# Shaping an antibody Fv against a sulfur carrier protein

The target is the molybdopterin synthase sulfur carrier subunit from Myxococcota.

Target sequence: MGITVLYFAAARDHAGTSEERFEVAAGATVAGLRAQIEERHVALAGKLGQVRFARNERFVPETEVLADGDTVAVIPPVAGG

Starting Fv, numbered sequentially along each chain: VH: EVKLLESGPGLVQPSQTLSLTCTVSGFSLTDFGVSWVRQPPGKGLEWIAAIFDDGSTAYNSALKSRLSINRDTSKSQVFLKMNSLQTEDTAIYFCTRLGIYLIIKYWGPGTMVTVSS VL: DIQMTQSPPSLSASLGDKVTITCQASQDVLEFLAWYQQKPGKAPRQLIRYADRLSLGTPSRFSGSGSGRDFSFSISNVASEDIASYYCLQGLTLATFGAGTKLEIK

The two are predicted to dock like this:
């Protein structure tokens, strides 16, 4: 199933793009998607532990199950608070 | 289908407290935040308050001392109270559903509040 | 608090023109900026989300760009249905709208 990933802030810099398409297995979770992102982008490997994921603009835990056509945002911690 | 509908008193007097209700459907208040935005006649948009999916709140700094935002998740309602109304509080008040942080995705049609003696 | 300086306050364009509206934030807002269209008597609607991403149903003649503090919004091939007011919104820290830009067609 097809997932669109949006990269924000430092994740955008490390991925080298703001947006990208992934194909994942049926029943895949955000955790599974994260592993595929780290495999494709070595610069992100080990750096996604502090990010938040938003599925269709809702922040979700990594246990969230994905559906075909979902958009998943990768949002690093925001500096200053 | 995401819908938001504002309800309020229409006409209020100066110094009174404004009470607005936003009734939502098509999403859970525990999944998405809601904010309030106002627009005085012929003027621009002003964000005033939000309540997030976790129940935490944020307020426009200039208005914070007069504002309170609450919700009843079981009734799908968000409540805004504003104390010490003045005529410059006359505006259309919009209820909105948030996307990431405070980026607004959906808007209600708004309700007019007139503050007049 | 973050201030948003939106320019210009008004525009007059001919059909088919390209117009550009800018917003400048007083602090870094990353990509957490959106653009809204408001027609007279109606609620605003989102056209651009997260600086440069078209919202569902937004015609491709609309575009956004920028990050951090400097943002632009453009309409290519302006049409009569584009008569509206346009607002930027930063949504990172205590949301702030720009003052708005009124577009008229001459």
């Amino acid at each position: 199933m097809g997932i669109t990933v949006l990269y924000f802030a430092a994740a955008r810099d490390h991925a080298g793009t703001s947006e990208e398409r992934f194909e994942v297995a049926a029943g895949a979770t955000v955790a599974g998607l994260r592993a595929q992102i780290e495999e494709r982008h070595v610069a992100l490997a080990g750096k996604l532990g502090q990010v938040r994921f938003a599925r269709n603009e809702r922040f979700v835990p990594e246990t969230e199950v994905l559906a075909d056509g979902d958009t998943v945002a990768v949002i690093p911690p925001v500096a200053g608070g | 289908e995401v819908k938001l509908l504002e309800s309020g008193p229409g006409l209020v007097q100066p110094s009174q407290t404004l009470s607005l209700t936003c009734t939502v459907s098509g999403f859970s208040l525990t999944d998405f935040g809601v904010s309030w935005v106002r627009q005085p006649p012929g003027k621009g948009l002003e964000w005033i308050a939000a309540i997030f999916d976790d129940g935490s709140t944020a307020y426009n700094s200039a208005l914070k001392s007069r504002l309170s935002i609450n919700r009843d998740t079981s009734k799908s309602q968000v409540f805004l109270k504003m104390n010490s109304l003045q005529t410059e509080d006359t505006a259309i008040y919009f209820c909105t559903r948030l996307g990431i942080y405070l980026i607004i995705k959906y808007w209600g049609p708004g309700t007019m509040v007139t503050v007049s003696s | 608090d973050i201030q948003m300086t939106q320019s210009p306050p008004s525009l007059s364009a001919s059909l088919g023109d390209k117009v550009t509206i800018t917003c400048q934030a007083s602090q870094d807002v990353l990509e957490f900026l959106a653009w809204y269209q408001q027609k007279p008597g109606k609620a605003p609607r989102q056209l651009i989300r997260y600086a440069d991403r078209l919202s569902l149903g937004t015609p491709s003649r609309f575009s956004g760009s920028g990050s951090g503090r400097d943002f632009s919004f453009s309409i290519s091939n302006v049409a009569s249905e584009d008569i509206a007011s346009y607002y930027c919104l930063q949504g990172l820290t205590l949301a702030t709208f720009g003052a708005g830009t009124k577009l008229e067609i001459k």

All structures and binding outcomes here are computed predictions, and none has been measured.

## The light chain's edge of the interface

Q: Light L30 in CDR-L1 touches target V78. Light R53 in CDR-L2 meets target L6 and the S18 backbone, close to R12. What would you expect L30I with R53K to do to binding?

A: Probably strengthen it, and this variant becomes the running best. Light I30 adds target A9, while light K53 rests against target L6, S18 and E19, hydrogen-bonding to S18. Less repulsion from target R12 may help, though neither swap is tested alone.

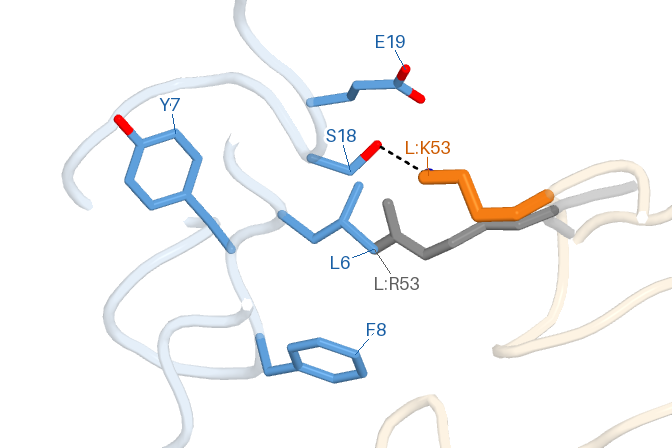
Light R53K near target L6, S18 and E19, with the old side chain gray, the new one orange and target residues blue. Here and below, any dashes link polar atoms that lie close in one sampled model; the description keeps to bonds found in a majority of the models.

Q: Light I30 lies against target A9 and V78. Is the I30R variant predicted to bind more tightly than the running best?

A: No, far less tightly. The arginine keeps target A9 and forms a salt bridge with D13, but heavy I100 loses target A54, E57 and F59. Accommodating the long, charged side chain seems to disturb packing elsewhere.

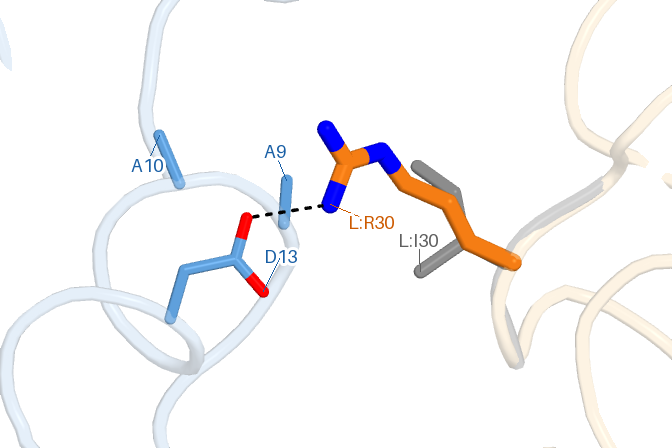
Light I30R near target A9, A10 and D13, with the old binder laid onto the new pose.

Q: Light K53 touches target L6, S18 and E19, while heavy L102 (CDR-H3) and light S55 (CDR-L2) make no lasting contact. Do heavy L102F, light K53R and light S55T leave predicted binding better or worse?

A: Worse. Heavy F102 and light T55 stay off the target. Light R53 reaches target F8 and the Y7 and S18 backbones, but again sits near R12, so charge repulsion is a plausible cause.

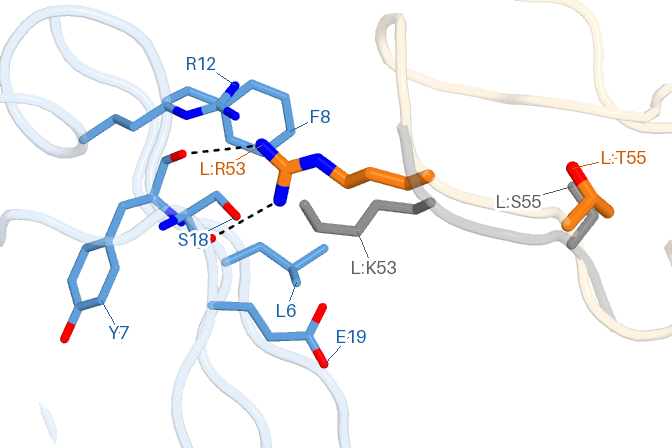
Light K53R and S55T, with target Y7, F8, R12 and S18.

## The hydrophobic patch around target I75 and V78

Q: Heavy Y101 in CDR-H3 covers target F59, I75 and V78, and light F32 in CDR-L1 meets target F8. What should heavy Y101R with light F32I do to binding?

A: Probably weaken it greatly. Light I32 still meets target F8, but heavy R101 keeps only target V78, and heavy I100 loses target A54 and F59. A charge likely suits this greasy patch poorly, though losing either ring could matter.

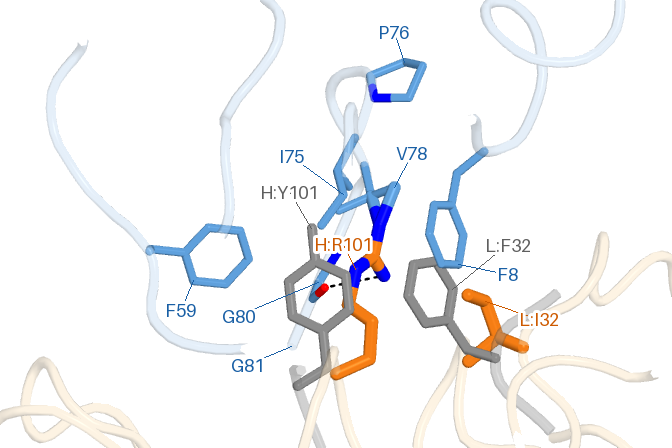
Heavy Y101R and light F32I, with target F8, F59, I75 and V78.

Q: Heavy Y101F removes only the hydroxyl from the ring lying on target F59, I75 and V78. Is this variant expected to bind more tightly than the running best?

A: Yes, more tightly, and the swap is kept. The ring holds the same partners, heavy I100 trades target F59 for F8, and light E31 settles against target R12. The patch appears to prefer a wholly nonpolar ring, perhaps because burying a hydroxyl means stripping away its water.

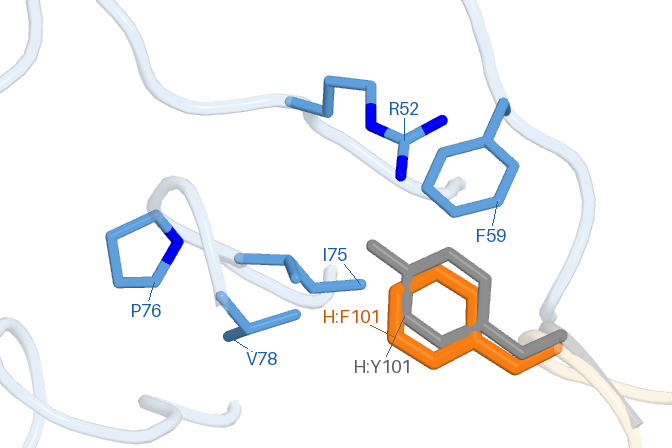
Heavy Y101F beside target F59, I75 and V78.

Q: Light I30 touches target A9 and V78. Does I30P leave predicted binding better or worse?

A: Neither; it looks about equal, so isoleucine stays. Proline keeps only target A9, while light L92 picks up target V78 and light K53 forms a salt bridge with target E19. These gains may offset the loss.

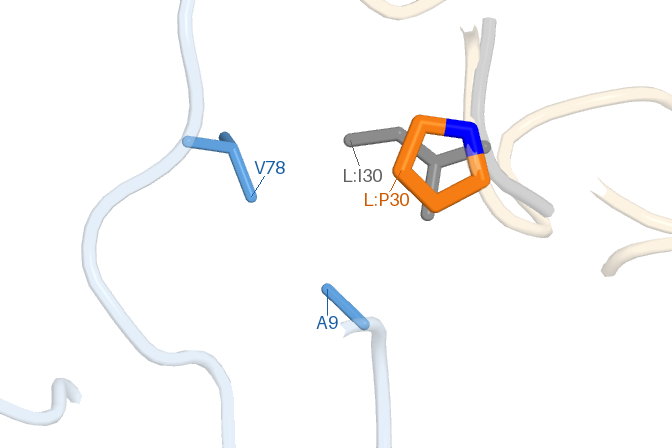
Light I30P beside target A9 and V78.

## Around target E57 and R58

Q: Heavy F32 (CDR-H1) rests on target E57 and R58, heavy K105 (CDR-H3) forms a salt bridge with target E57, and light T93 (CDR-L3) grazes target G80. What would heavy F32Y, heavy K105N and light T93H do to binding?

A: Probably strengthen it, and all three carry forward. Heavy Y32 adds a hydrogen bond to the target N56 backbone, heavy N105 makes one to target E57, and light H93 only brushes the target. New salt bridges join heavy D31 to target R58 and light R49 to target E57, which loses its bridge with heavy R97. The rearranged polar network may explain the gain, but no single swap can be credited.

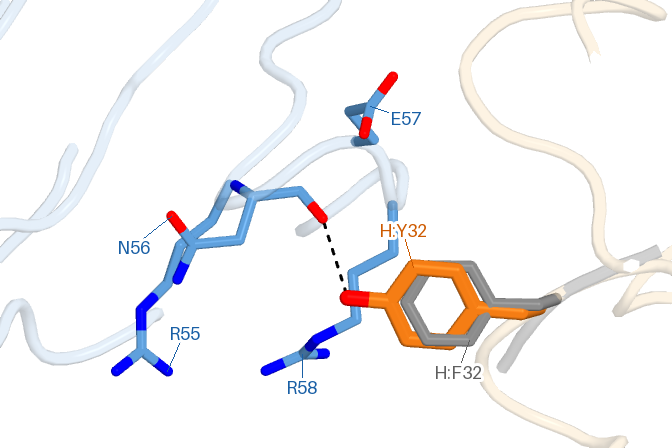
Heavy F32Y beside target N56, E57 and R58.

Q: Heavy G99 in CDR-H3 hardly reaches target E57, and light I30 touches target A9 and V78. Is a variant with heavy G99M and light I30L predicted to bind more tightly?

A: No, far less tightly. Methionine presses on target E57, which loses its hydrogen bond with heavy N105, and leucine gives up target A9. Crowding where glycine left room is one possible cause, though either swap could contribute.

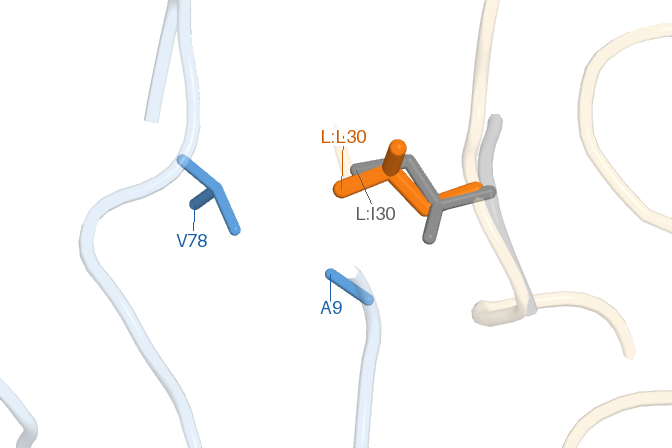
Light I30L beside target A9 and V78.

Q: Light E31 (CDR-L1) touches target F8, hydrogen-bonds to the A9 backbone and pairs with R12. Light Y50 (CDR-L2) touches target F8 and hydrogen-bonds to E57. Do E31I and Y50F leave modelled binding better or worse?

A: Worse. The pose shifts, and both residues keep target F8, with isoleucine adding P76 and phenylalanine adding I75. The extra nonpolar contact apparently cannot replace the lost hydrogen bonds and salt bridge.

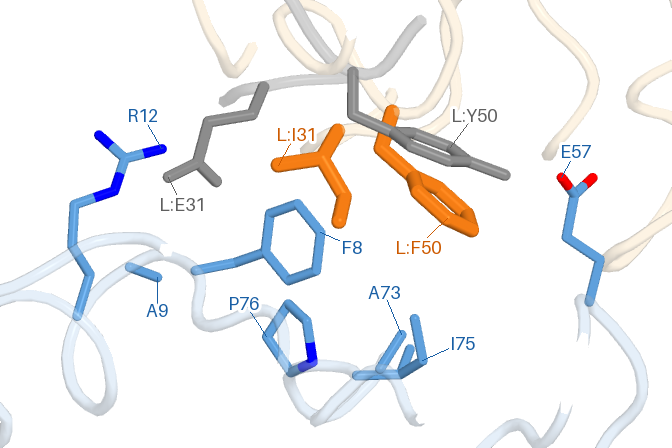
Light Y50F and E31I, with target F8, R12, E57, I75 and P76.

Q: Heavy Y32 hydrogen-bonds to the target N56 backbone, heavy N105 does so to target E57, and heavy I103 (CDR-H3) has no stable contact. What would you expect Y32F, I103L and N105K to do to binding?

A: Probably weaken it. Lysine forms a salt bridge with target E57, but phenylalanine touches only target R58, which loses its bridge with heavy D31. This suggests that heavy Y32, N105 or both contributed to the earlier gain.

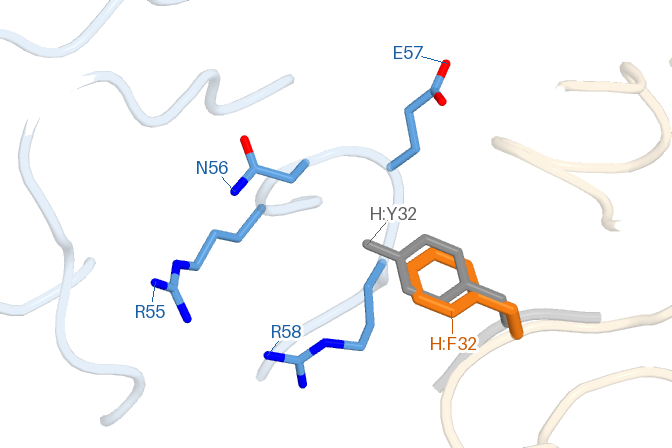
Heavy Y32F beside target N56, E57 and R58.

## The heavy loops and their light-chain neighbors

Q: Heavy F101 covers target F59, I75 and V78, and heavy N105 hydrogen-bonds to target E57. Is the variant with F101L and N105Q expected to bind more tightly?

A: No, less tightly. Leucine only skims target F59 and V78, and glutamine touches target E57 without the hydrogen bond. Both swaps preserve chemical character, so shape and reach probably matter at one position or both.

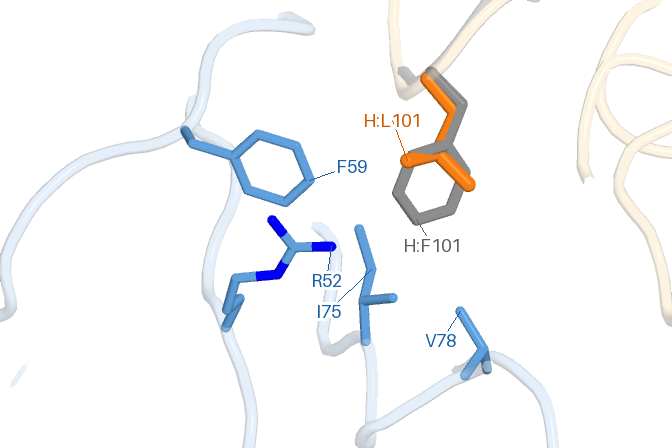
Heavy F101L beside target F59, I75 and V78.

Q: Heavy F101 sits on the hydrophobic patch, while heavy N105 and light Y50 hydrogen-bond to target E57. Do heavy F101I, heavy N105W and light Y50L leave predicted binding better or worse?

A: Far worse. In a shifted pose, heavy I101 meets target A54, F59 and the N56 backbone, heavy W105 finds no steady partner, and light L50 keeps only target F8. Heavy D31 also leaves target R58. Several anchors going at once likely outweighs the new contacts.

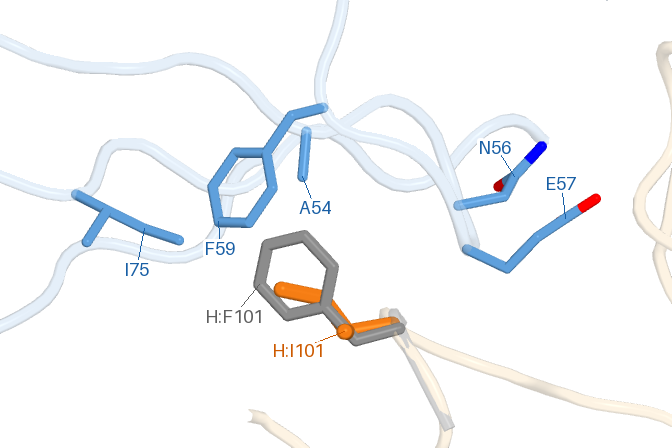
Heavy F101I near target A54, N56 and F59, with the old binder laid onto the new pose.

Q: Heavy D31 pairs with target R58, heavy Y32 lies along target N56 to R58, and heavy G99 grazes target E57. What should D31Y, Y32D and G99Y do to binding?

A: Probably weaken it greatly. The variant cannot be placed reliably on the target, so contacts offer no explanation. An acid near target E57 and a bulky ring replacing glycine are both suspects.

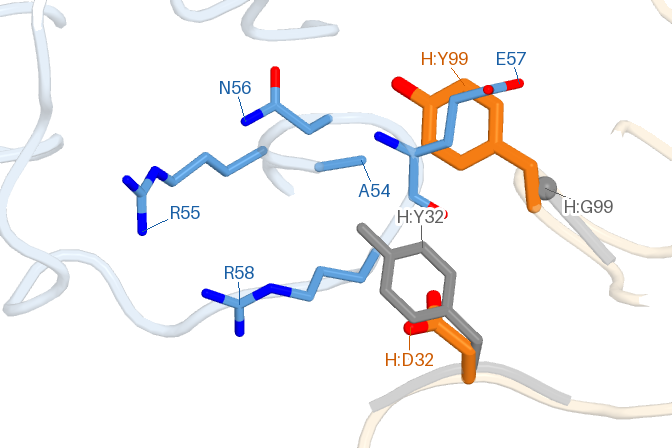
Heavy Y32D and G99Y near target N56, E57 and R58, with the variant laid onto the earlier design's pose.

Q: Heavy D31 and light E31 pair with target R58 and R12 respectively, and heavy F101 covers the hydrophobic patch. Is a variant with heavy D31W, heavy F101D and light E31W predicted to bind more tightly?

A: No, far less tightly. No trustworthy pose emerges, so any reason is a guess. The swaps remove acids facing arginines and put a charge where a nonpolar ring sat.

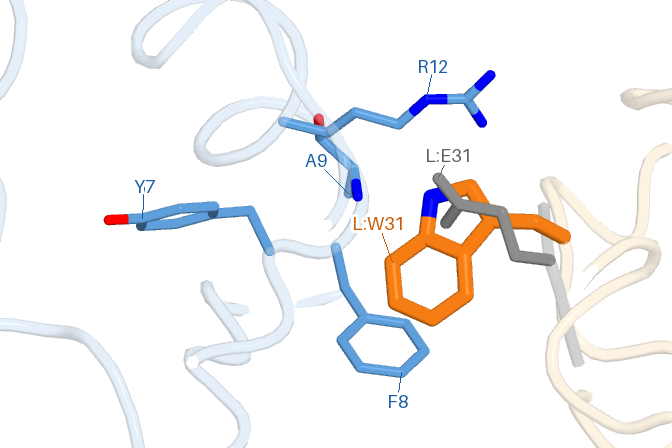
Light E31W near target F8, A9 and R12, with the variant laid onto the earlier design's pose.

Q: Heavy Y32 hydrogen-bonds to the target N56 backbone, heavy L98 (CDR-H3) has no lasting contact, and light L92 (CDR-L3) brushes target V78. Do heavy Y32F, heavy L98I and light L92F leave modelled binding better or worse?

A: Worse. Light F92 lies against target V78, G80 and G81, and heavy I98 stays off the target. The bond to target N56 goes, as does the bridge from heavy D31 to target R58. The missing hydroxyl is again a likely, but unisolated, cause.

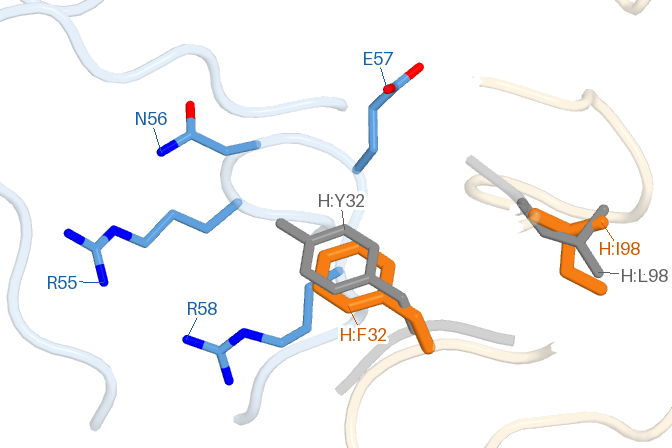
Heavy Y32F and L98I, with target N56, E57 and R58.

## The first CDR of each chain

Q: Light F32 leans on target F8. Is the light F32Y variant expected to bind more tightly than the running best?

A: No, about as tightly, so phenylalanine stays. Tyrosine keeps target F8, and light L92 gains firmer contact with target V78. The hydroxyl finds no bonding partner on the target and seems merely tolerated.

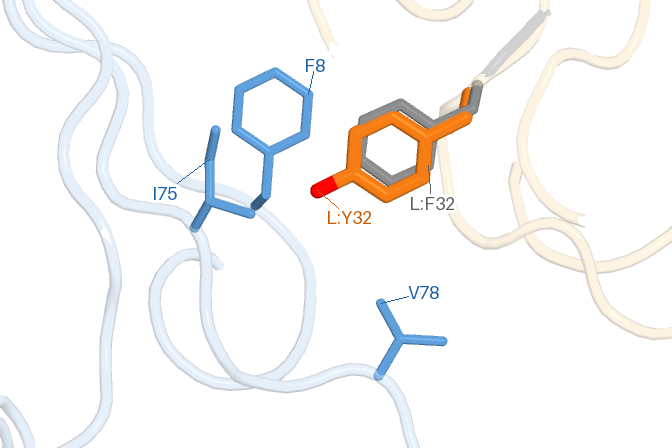
Light F32Y beside target F8, I75 and V78.

Q: Heavy Y32 hydrogen-bonds to the target N56 backbone, and light R49, in the framework, pairs with target E57. What would heavy Y32W with light R49T do to binding?

A: Probably weaken it. Tryptophan still rests on target E57 and R58 but lacks the backbone bond, and threonine scarcely reaches target E57. Either lost polar link could account for the decline.

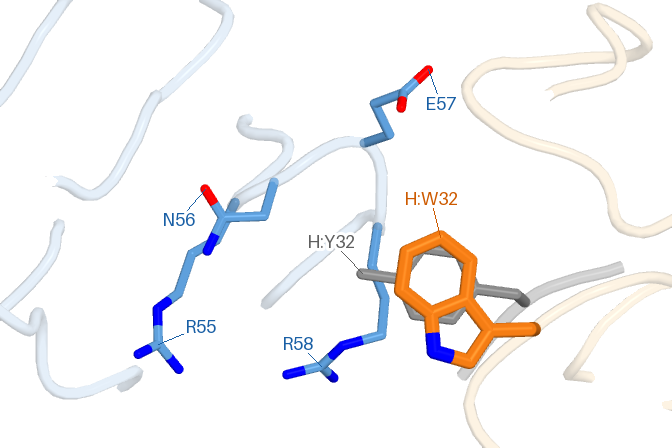
Heavy Y32W beside target N56, E57 and R58.

Q: Light E31 engages target F8, the A9 backbone and R12. Does E31D leave predicted binding better or worse?

A: Worse. Aspartate keeps the same partners, so its own contacts do not explain the result. Elsewhere, despite some gains, heavy D31 loses its bridge to target R58, heavy I100 loses target F8, and heavy F101 loses target I75. The shorter acid may pull the Fv slightly out of position.

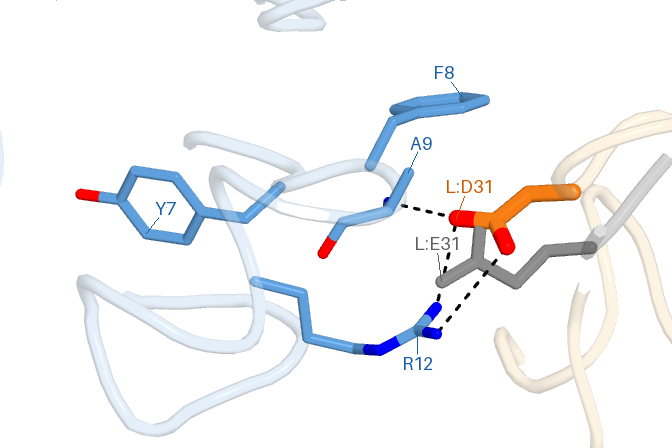
Light E31D beside target F8, A9 and R12.

## The whole interface

The best design overall carries heavy F32Y, Y101F and K105N with light L30I, R53K and T93H. It is predicted to bind far better than the start, and its interface is modelled with confidence.

Final sequence: VH: EVKLLESGPGLVQPSQTLSLTCTVSGFSLTDYGVSWVRQPPGKGLEWIAAIFDDGSTAYNSALKSRLSINRDTSKSQVFLKMNSLQTEDTAIYFCTRLGIFLIINYWGPGTMVTVSS VL: DIQMTQSPPSLSASLGDKVTITCQASQDVIEFLAWYQQKPGKAPRQLIRYADKLSLGTPSRFSGSGSGRDFSFSISNVASEDIASYYCLQGLHLATFGAGTKLEIK

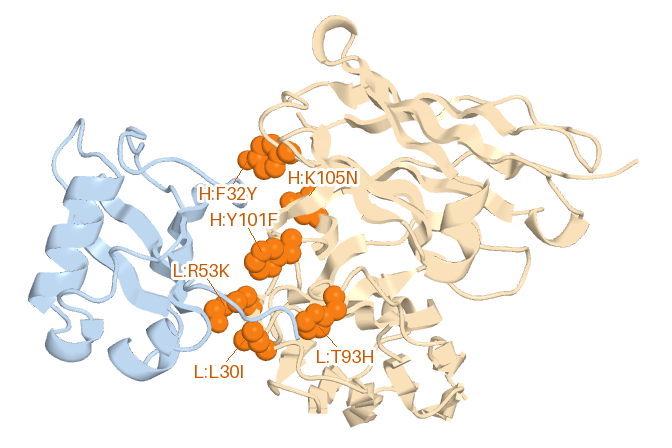
The final complex, with the target pale blue, the binder pale orange and side chains that differ from the start as orange spheres.

The predictions favor a nonpolar center. Phenylalanine at heavy 101 covers target F59, I75 and V78, while heavy I100 and aromatic rings at light 32 and 50 gather around target F8. At light 30, isoleucine or proline against target A9 serves about equally well.

Around that center, they favor polar groups of suitable reach, most clearly glutamate at light 31 facing target R12. Evidence from combined swaps also supports heavy Y32 for the target N56 backbone, heavy D31 for target R58, and light K53 for target S18, with heavy N105, light R49 and light Y50 surrounding target E57.

They disfavor arginine at light 30 and aspartate at light 31. Less certainly, they argue against arginine at light 53, bulk at heavy 99, charged or aliphatic residues at heavy 101, and trading the polar links to target R12, N56 and E57 for more hydrophobic contact.